# Side-chain swaps in a minibinder against EspC

The target is the excreted virulence factor EspC (type VII ESX diderm) from Actinoplanes.

Target sequence, possibly one domain of the protein: MRSEPAHASEGHAIGTADGRLVADCVKLWQAGEYQLKPLAARYGAVVTEILRAEPGLSALGRDPMLGGPYGPFHAAWQALTDEAIRVLRTTSENLSATADVLILASELYAGADRDNAVAFEAERGRIEDAKNGAGPR

Starting minibinder: EKITGEAISPDGRKLTGTLDLETGEITYRDEDGKEKTRKEKIVEIMIKAISLILDPDSLKSLFREVFSLYMEYTPFPVVQ

Co-folded model of the target and the binder:
Amino acid sequence: MRSEPAHASEGHAIGTADGRLVADCVKLWQAGEYQLKPLAARYGAVVTEILRAEPGLSALGRDPMLGGPYGPFHAAWQALTDEAIRVLRTTSENLSATADVLILASELYAGADRDNAVAFEAERGRIEDAKNGAGPR
Amino acid sequence: EKITGEAISPDGRKLTGTLDLETGEITYRDEDGKEKTRKEKIVEIMIKAISLILDPDSLKSLFREVFSLYMEYTPFPVVQ
Repeated sequence: MRSEPAHASEGHAIGTADGRLVADCVKLWQAGEYQLKPLAARYGAVVTEILRAEPGLSALGRDPMLGGPYGPFHAAWQALTDEAIRVLRTTSENLSATADVLILASELYAGADRDNAVAFEAERGRIEDAKNGAGPR
Repeated sequence: EKITGEAISPDGRKLTGTLDLETGEITYRDEDGKEKTRKEKIVEIMIKAISLILDPDSLKSLFREVFSLYMEYTPFPVVQ
């Protein structure tokens, strides 16, 4: 008889976790933590590179045989650089925010049931331990 | 992958340049016919940055337009 347990909470609900739900929640968490966050960081790193190199814009002066260092190129290049920074920053922020939402959703769905929450936390801990064991050491 | 740009000097001579989209190197021929190459970090980084935004064909089209402006002759000489 599998009606819903009313108060099965005293730390002994072994074997009652919903394995499919827990696995789906772990996949959501992994997508946020190990896919979207690193991608957001990659976008942010490129913005930082642009900003570090941007003072060299005047170094893109054209050869004197083209008539001078400034033509319509400087304004176009500056506009392109500004737009690239804007797009990359917005993309990085959106990826990071989406990652946060996926992680929060995984925790809310798994946390709605005590057995699921325990199984979810155990699996997440195993994944994190595996990654830390392969860390910089 | 290289893109080509042209300019016409005030005396009507054609100047030719290329931008290598893989390295960011700009190569052009001066009035003596000697080839010159230059590489600026900002060009290399911008190619990388735009490749995160656009597909390869759109990236080529964009840089072709930008490089044509780089090659475009202006009538005002550089003040020394």

All structures and outcomes here come from computational prediction, and none has been confirmed by experiment.

## 1. V66L and M71D

V66, on the binder's second helix, touches target F73 and W77, while M71, in the following loop, rests against target L66. With both swaps, predicted binding is improved, and this mutant becomes the parent.

The new leucine meets target A76 and W77. The aspartate lies against target G71 and P72 and hydrogen-bonds to the backbone of F73. The pose also shifts: the binder's first helix gains contacts with target A53, E54 and G56, while its strands lose contacts with D63 and M65. Leucine's longer reach may help, but this mutant cannot separate the swaps.

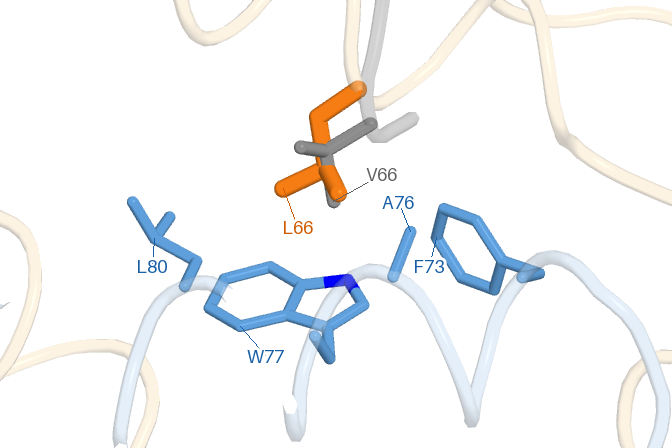
V66L beside target F73, A76, W77 and L80, with the old side chain gray, the new one orange and target residues blue. Dashes in these pictures mark polar contacts in a single prediction; the text counts only contacts that most of the models share.

## 2. F63H and F67M

On the binder's second helix, F63 contacts target W77 and L80, and F67 contacts target F73. The mutant ranks far worse than the parent and cannot be placed reliably. Histidine may be too polar for this hydrophobic patch, or methionine a poor substitute for a rigid ring.

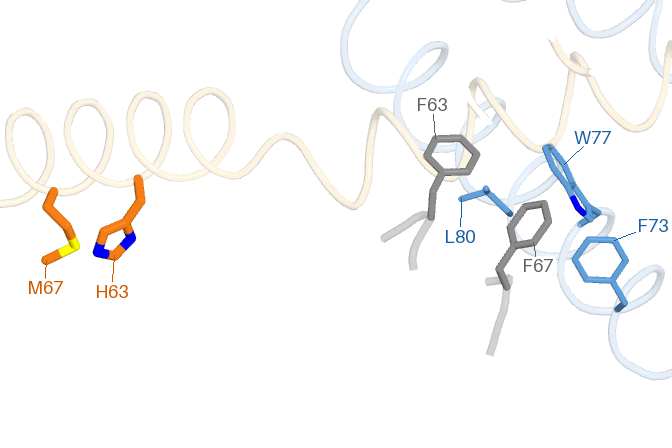
F63H and F67M with target F73, W77 and L80.

## 3. M46V

M46 reaches from the binder's first helix in among target I50, W77, L80, T81 and A84. Predicted binding is sharply reduced, with no dependable pose. Valine is probably too short to fill this site, and its β-branching is less suited to a helix.

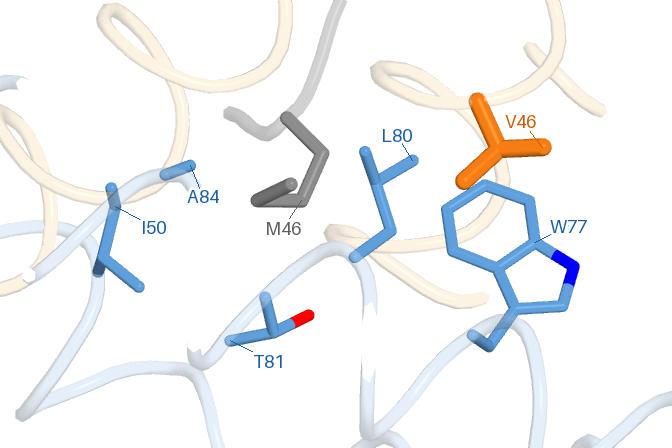
M46V among target I50, W77, L80, T81 and A84.

## 4. Y28H

Y28, on the binder's third strand, originally hydrogen-bonds to target D63 but has no consistent target contact in the parent. The mutant is a much poorer predicted binder, and its placement is uncertain. Interface contacts do not explain this; the tyrosine may support the binder's own fold.

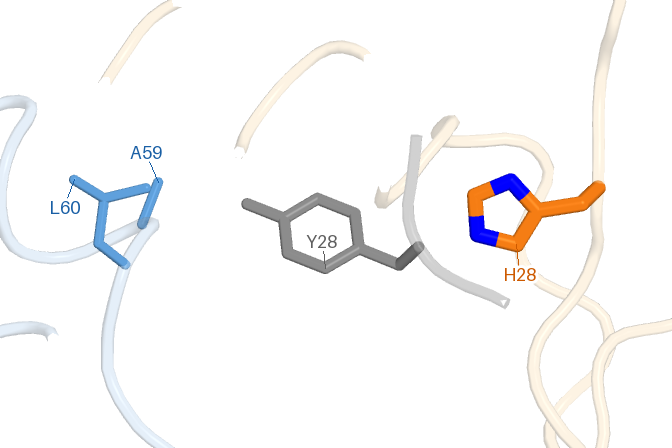
Y28H with target A59 and L60.

## 5. L52V and Y70V

The binder's L52, on the first helix, touches target V46 and L88, and its loop residue Y70 leans on target F73. This pair ranks far worse, and no convincing complex emerges. Valine shortens both side chains, plausibly loosening two separate parts of the interface.

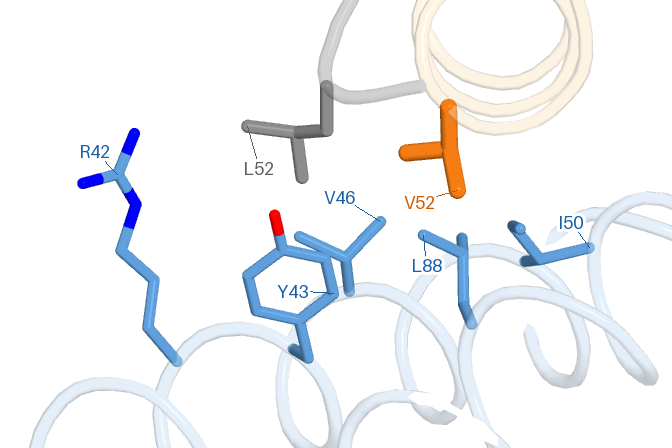
L52V near target Y43, V46, I50 and L88.

## 6. A49P and Y73E

A49, in the binder's first helix, sits against target I50, while binder loop residue Y73 contacts target R62 and L66. Predicted binding falls steeply, leaving the pose unresolved. Proline likely disrupts the helix, although losing the tyrosine ring could also contribute.

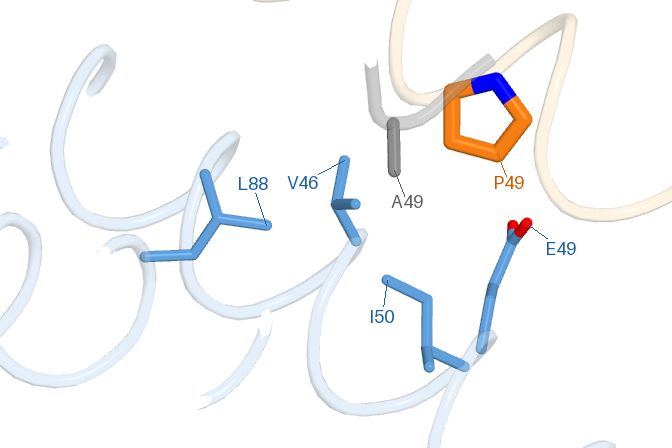
A49P beside target V46, E49, I50 and L88.

## 7. E40Y and V43W

Binder E40, just before the first helix, touches target A59, and V43, within that helix, touches target W77. The result is a far poorer predicted binder without a reliable pose. Both swaps add bulk, and there may be no room for a tryptophan against target W77.

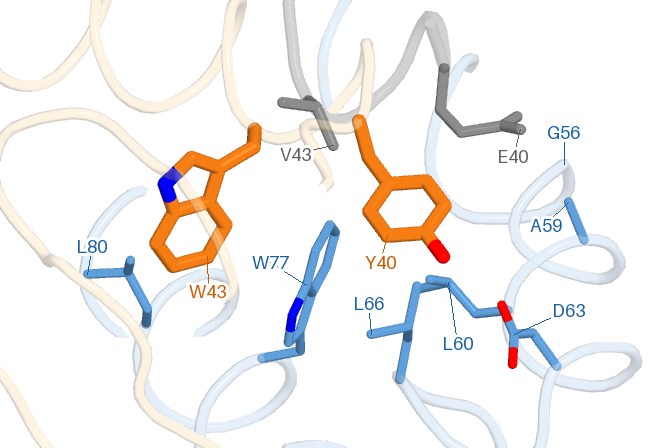
E40Y and V43W with target A59, L60, W77 and L80.

## 8. E72V

E72, in the loop after the binder's second helix, only grazes target L66. The mutant ranks better and is carried forward as the parent.

The valine now lies against target L60 and F73. A small hydrophobic side chain can probably settle on this nonpolar surface, where a carboxylate would pay to shed its water.

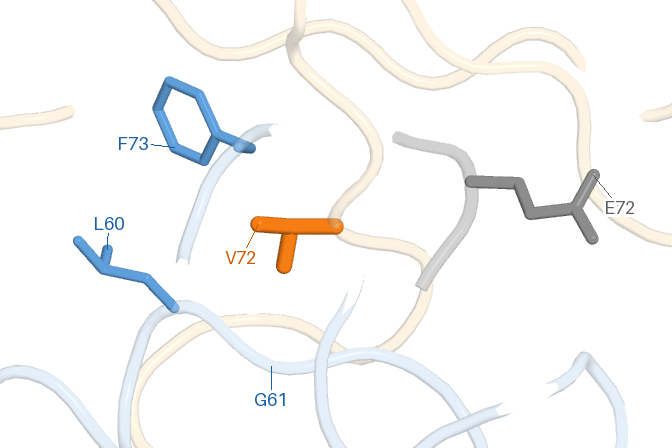
E72V beside target L60, G61 and F73.

## 9. F63L and V72E

On the binder, helical F63 contacts target W77, and loop residue V72 contacts target L60 and F73. Predicted binding is greatly reduced.

Leucine still reaches target W77, but glutamate gives up the valine's contacts and merely brushes target L66. Undoing the previous swap likely accounts for some of the loss; the share due to F63L is unknown.

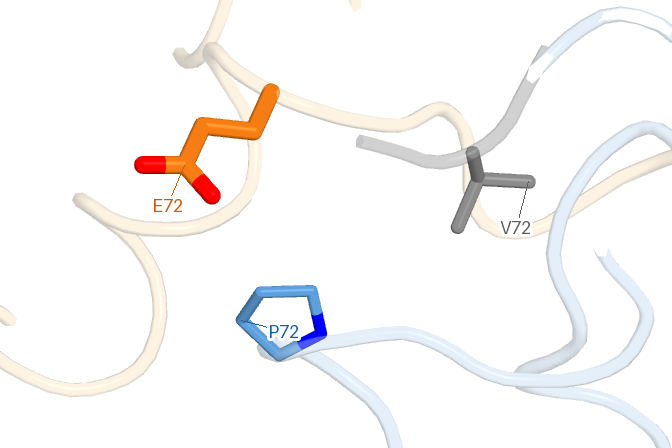
V72E with target P72.

## 10. P10W and Y70M

Both positions lie in binder loops, P10 against target L66 and Y70 against target F73. This mutant ranks far below the parent.

Tryptophan scarcely reaches target L66, while methionine keeps the F73 contact. Elsewhere, binder D71 loses a salt bridge to target R62, and binder E40 and V72 part from target A59 and L60, respectively. Either swap may have displaced the loops.

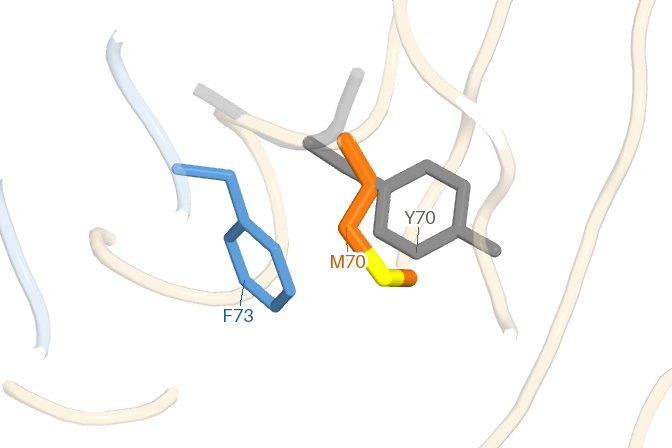
Y70M beside target F73.

## 11. M46F and L66E

Binder M46 occupies the site lined by target I50, W77, L80, T81 and A84, and binder L66, on the other helix, covers target A76 and W77. Predicted binding is much reduced, and the model finds no trustworthy arrangement. A rigid ring may not fit where methionine bends, and glutamate would bring charge onto a nonpolar surface.

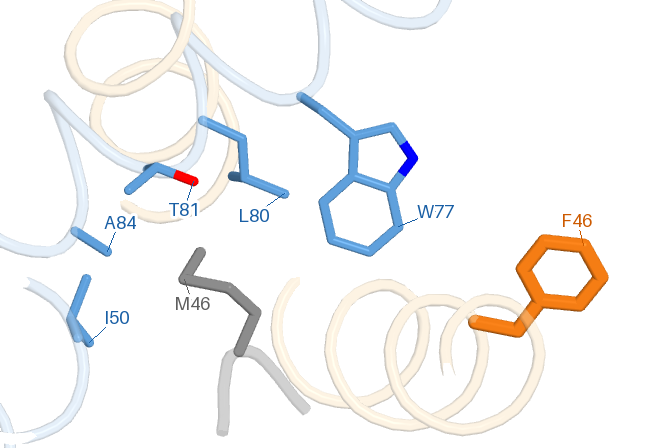
M46F among target I50, W77, L80, T81 and A84.

## 12. V43A and I45A

Along the binder's first helix, V43 touches target W77, and I45 touches target E49 and I50. The double alanine mutant ranks far worse and has no well-defined pose. Alanine suits helices, so lost hydrophobic contact is a likelier cause than a broken helix.

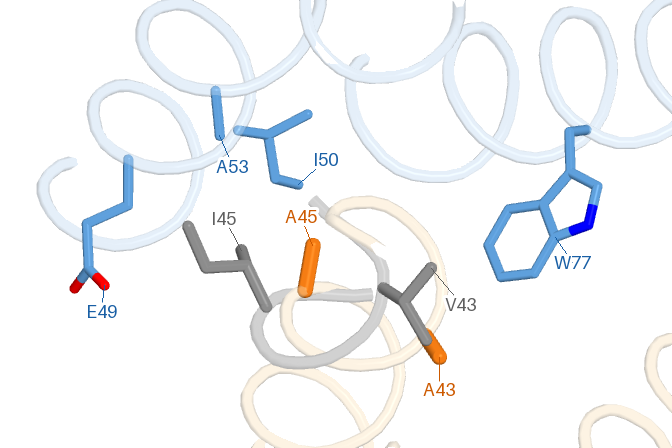
V43A and I45A with target E49, I50, A53 and W77.

## 13. I42F and F67N

I42, on the binder's first helix, contacts target A53, E54, G56 and L57; F67, on the second, contacts target F73. Together the swaps give a much poorer predicted binder.

F42 keeps the isoleucine's partners and adds target T81, but N67 hardly meets target F73. Binder P10, E40 and K41 also lose contacts. Uncovering target F73 is a plausible cause, though neither swap is tested alone.

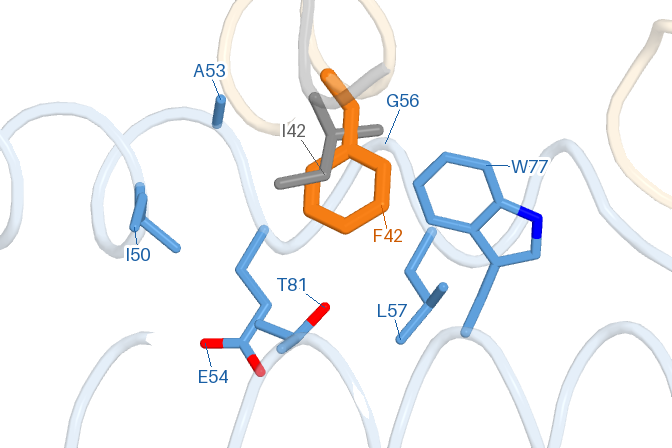
I42F near target A53, E54, G56, L57 and T81.

## 14. E40R and D71S

In the binder's loops, E40 touches target A59 and D71 forms the salt bridge with target R62. The ranking drops a long way, and the binder's position becomes uncertain. Serine cannot keep the ion pair, and the added arginine may be unwelcome near the target loop bearing R62.

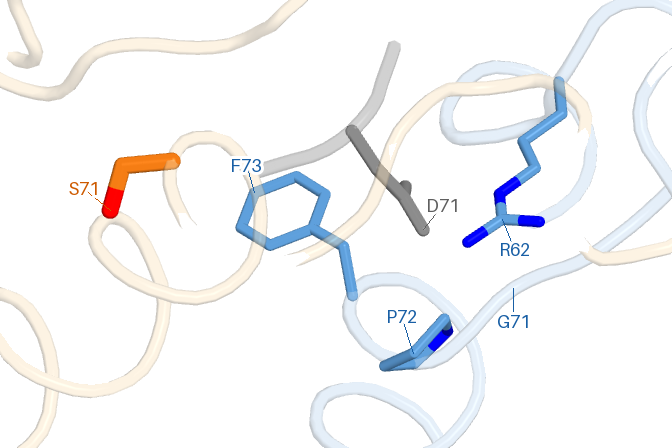
D71S with target R62, G71, P72 and F73.

## 15. I42F and L62R

Binder I42 lies against target A53, E54, G56 and L57, and binder L62, on the second helix, touches target L80. Predicted binding is essentially unchanged, so the parent stays.

F42 adds target W77 and T81, and the arginine still touches target L80, presumably through its aliphatic stem. Binder K41 loses target A53, and binder M46 loses target A84, so gains and losses may cancel. Phenylalanine appears tolerable here, which points toward F67N as the trouble in mutant 13.

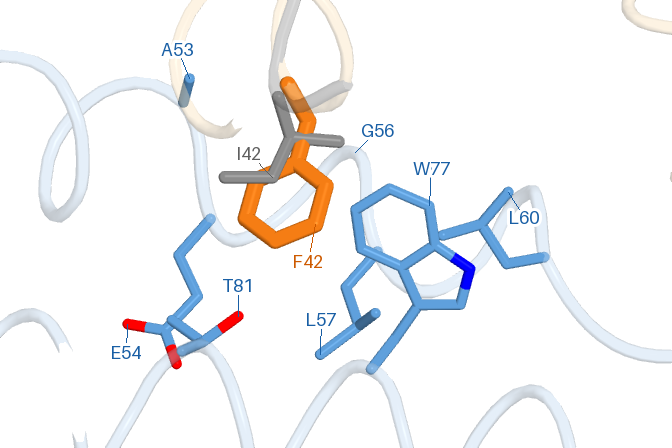
I42F beside target A53, E54, G56, L57, W77 and T81.

## 16. I42D and V43G

These neighbors on the binder's first helix contact target A53, E54, G56 and L57 through I42, and target W77 through V43. The mutant is a far poorer predicted binder, with no credible docking. Aspartate may be repelled by target E54, while glycine removes a side chain and tends to destabilize helices.

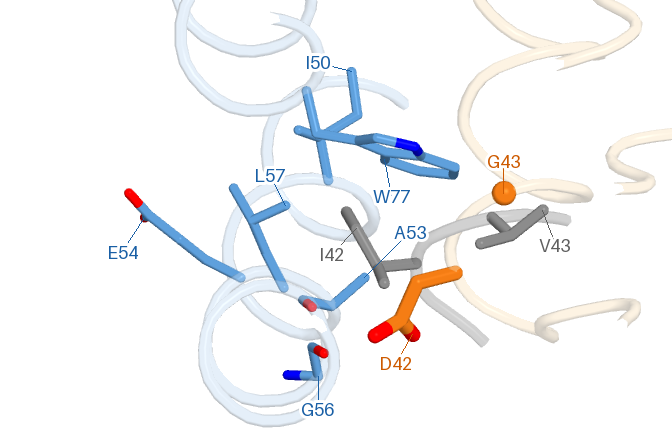
I42D and V43G with target A53, E54, G56, L57 and W77.

## 17. K41L and D71L

K41, early in the binder's first helix, touches target A53, and binder loop residue D71 pairs with target R62. With two leucines, predicted binding is heavily reduced and the pose is doubtful. As in mutant 14, losing the salt bridge is a reasonable explanation, but each case includes a second swap.

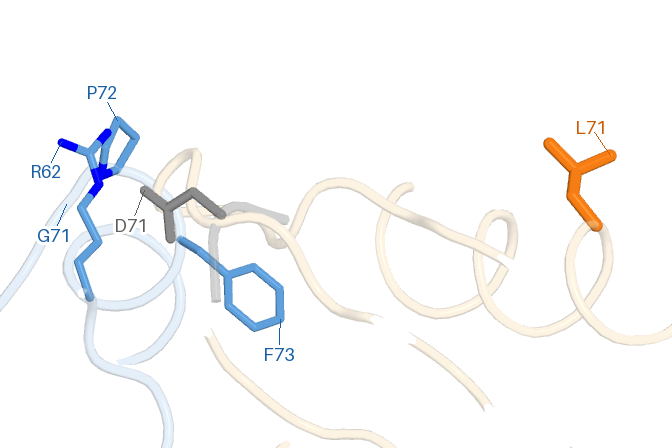
D71L near target R62, G71, P72 and F73.

## 18. L66V

Binder L66, on the second helix, contacts target A76 and W77, and this swap restores the starting valine. It ranks far worse than the parent.

Valine keeps target W77 but loses A76. Binder V72 gains a backbone hydrogen bond to target D63 and contact with target L66, and binder Y73 meets target L60, while binder E40, K41 and I42 lose contacts. This single swap shows that leucine matters in this parent, probably because its reach helps seat the whole binder.

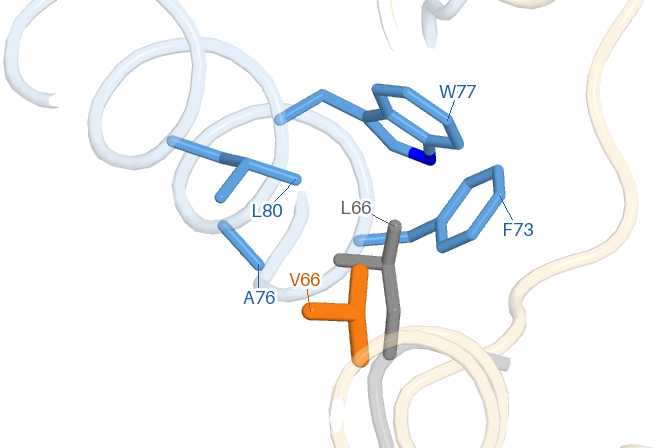
L66V beside target F73, A76, W77 and L80.

## The final design

The best design is mutant 8, carrying V66L, M71D and E72V. It ranks far better than the start, and its interface is predicted with confidence.

Final sequence: EKITGEAISPDGRKLTGTLDLETGEITYRDEDGKEKTRKEKIVEIMIKAISLILDPDSLKSLFRELFSLYDVYTPFPVVQ

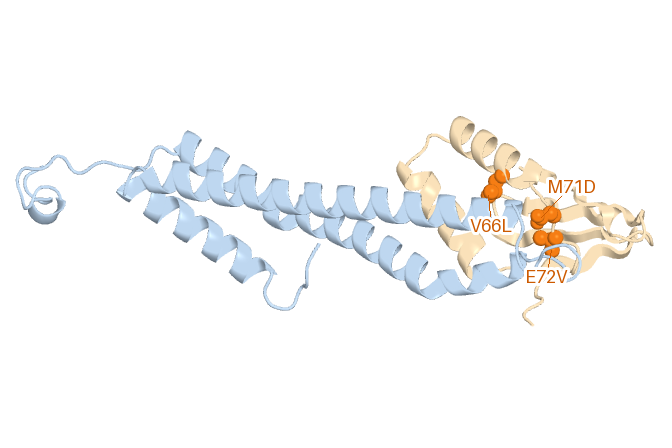
The final complex, with the target pale blue, the binder pale orange and side chains that differ from the start as orange spheres.

## What EspC wants from a binder

The predictions favor two binder helices presenting closely fitted hydrophobic side chains to the target's helical face around I50, F73, W77 and L80. On the first helix, they favor a long, flexible methionine at 46, supported by aliphatic residues at 42, 43, 45, 52 and 53, alanine at 49, and a lysine at 48 paired with target E49. On the second, they favor leucine over valine at 66, with aromatic rings kept at 63 and 67.

In the following binder loop, valine is preferred to glutamate at 72, facing target L60 and F73. An aspartate at 71 for target R62 and tyrosines at 70 and 73 appear worth keeping. Among these interface positions, only 46, 66 and 72 are tested singly, so the other preferences are more tentative.

Binder positions 42 and 62 show some latitude, accepting phenylalanine and arginine together. Otherwise, the predictions argue against trimming the hydrophobic contacts, forcing large rings into 43 or 46, placing acids at 42 or 66, or putting proline or glycine in the first helix. They also favor retaining binder Y28, even though it makes no steady contact with the target.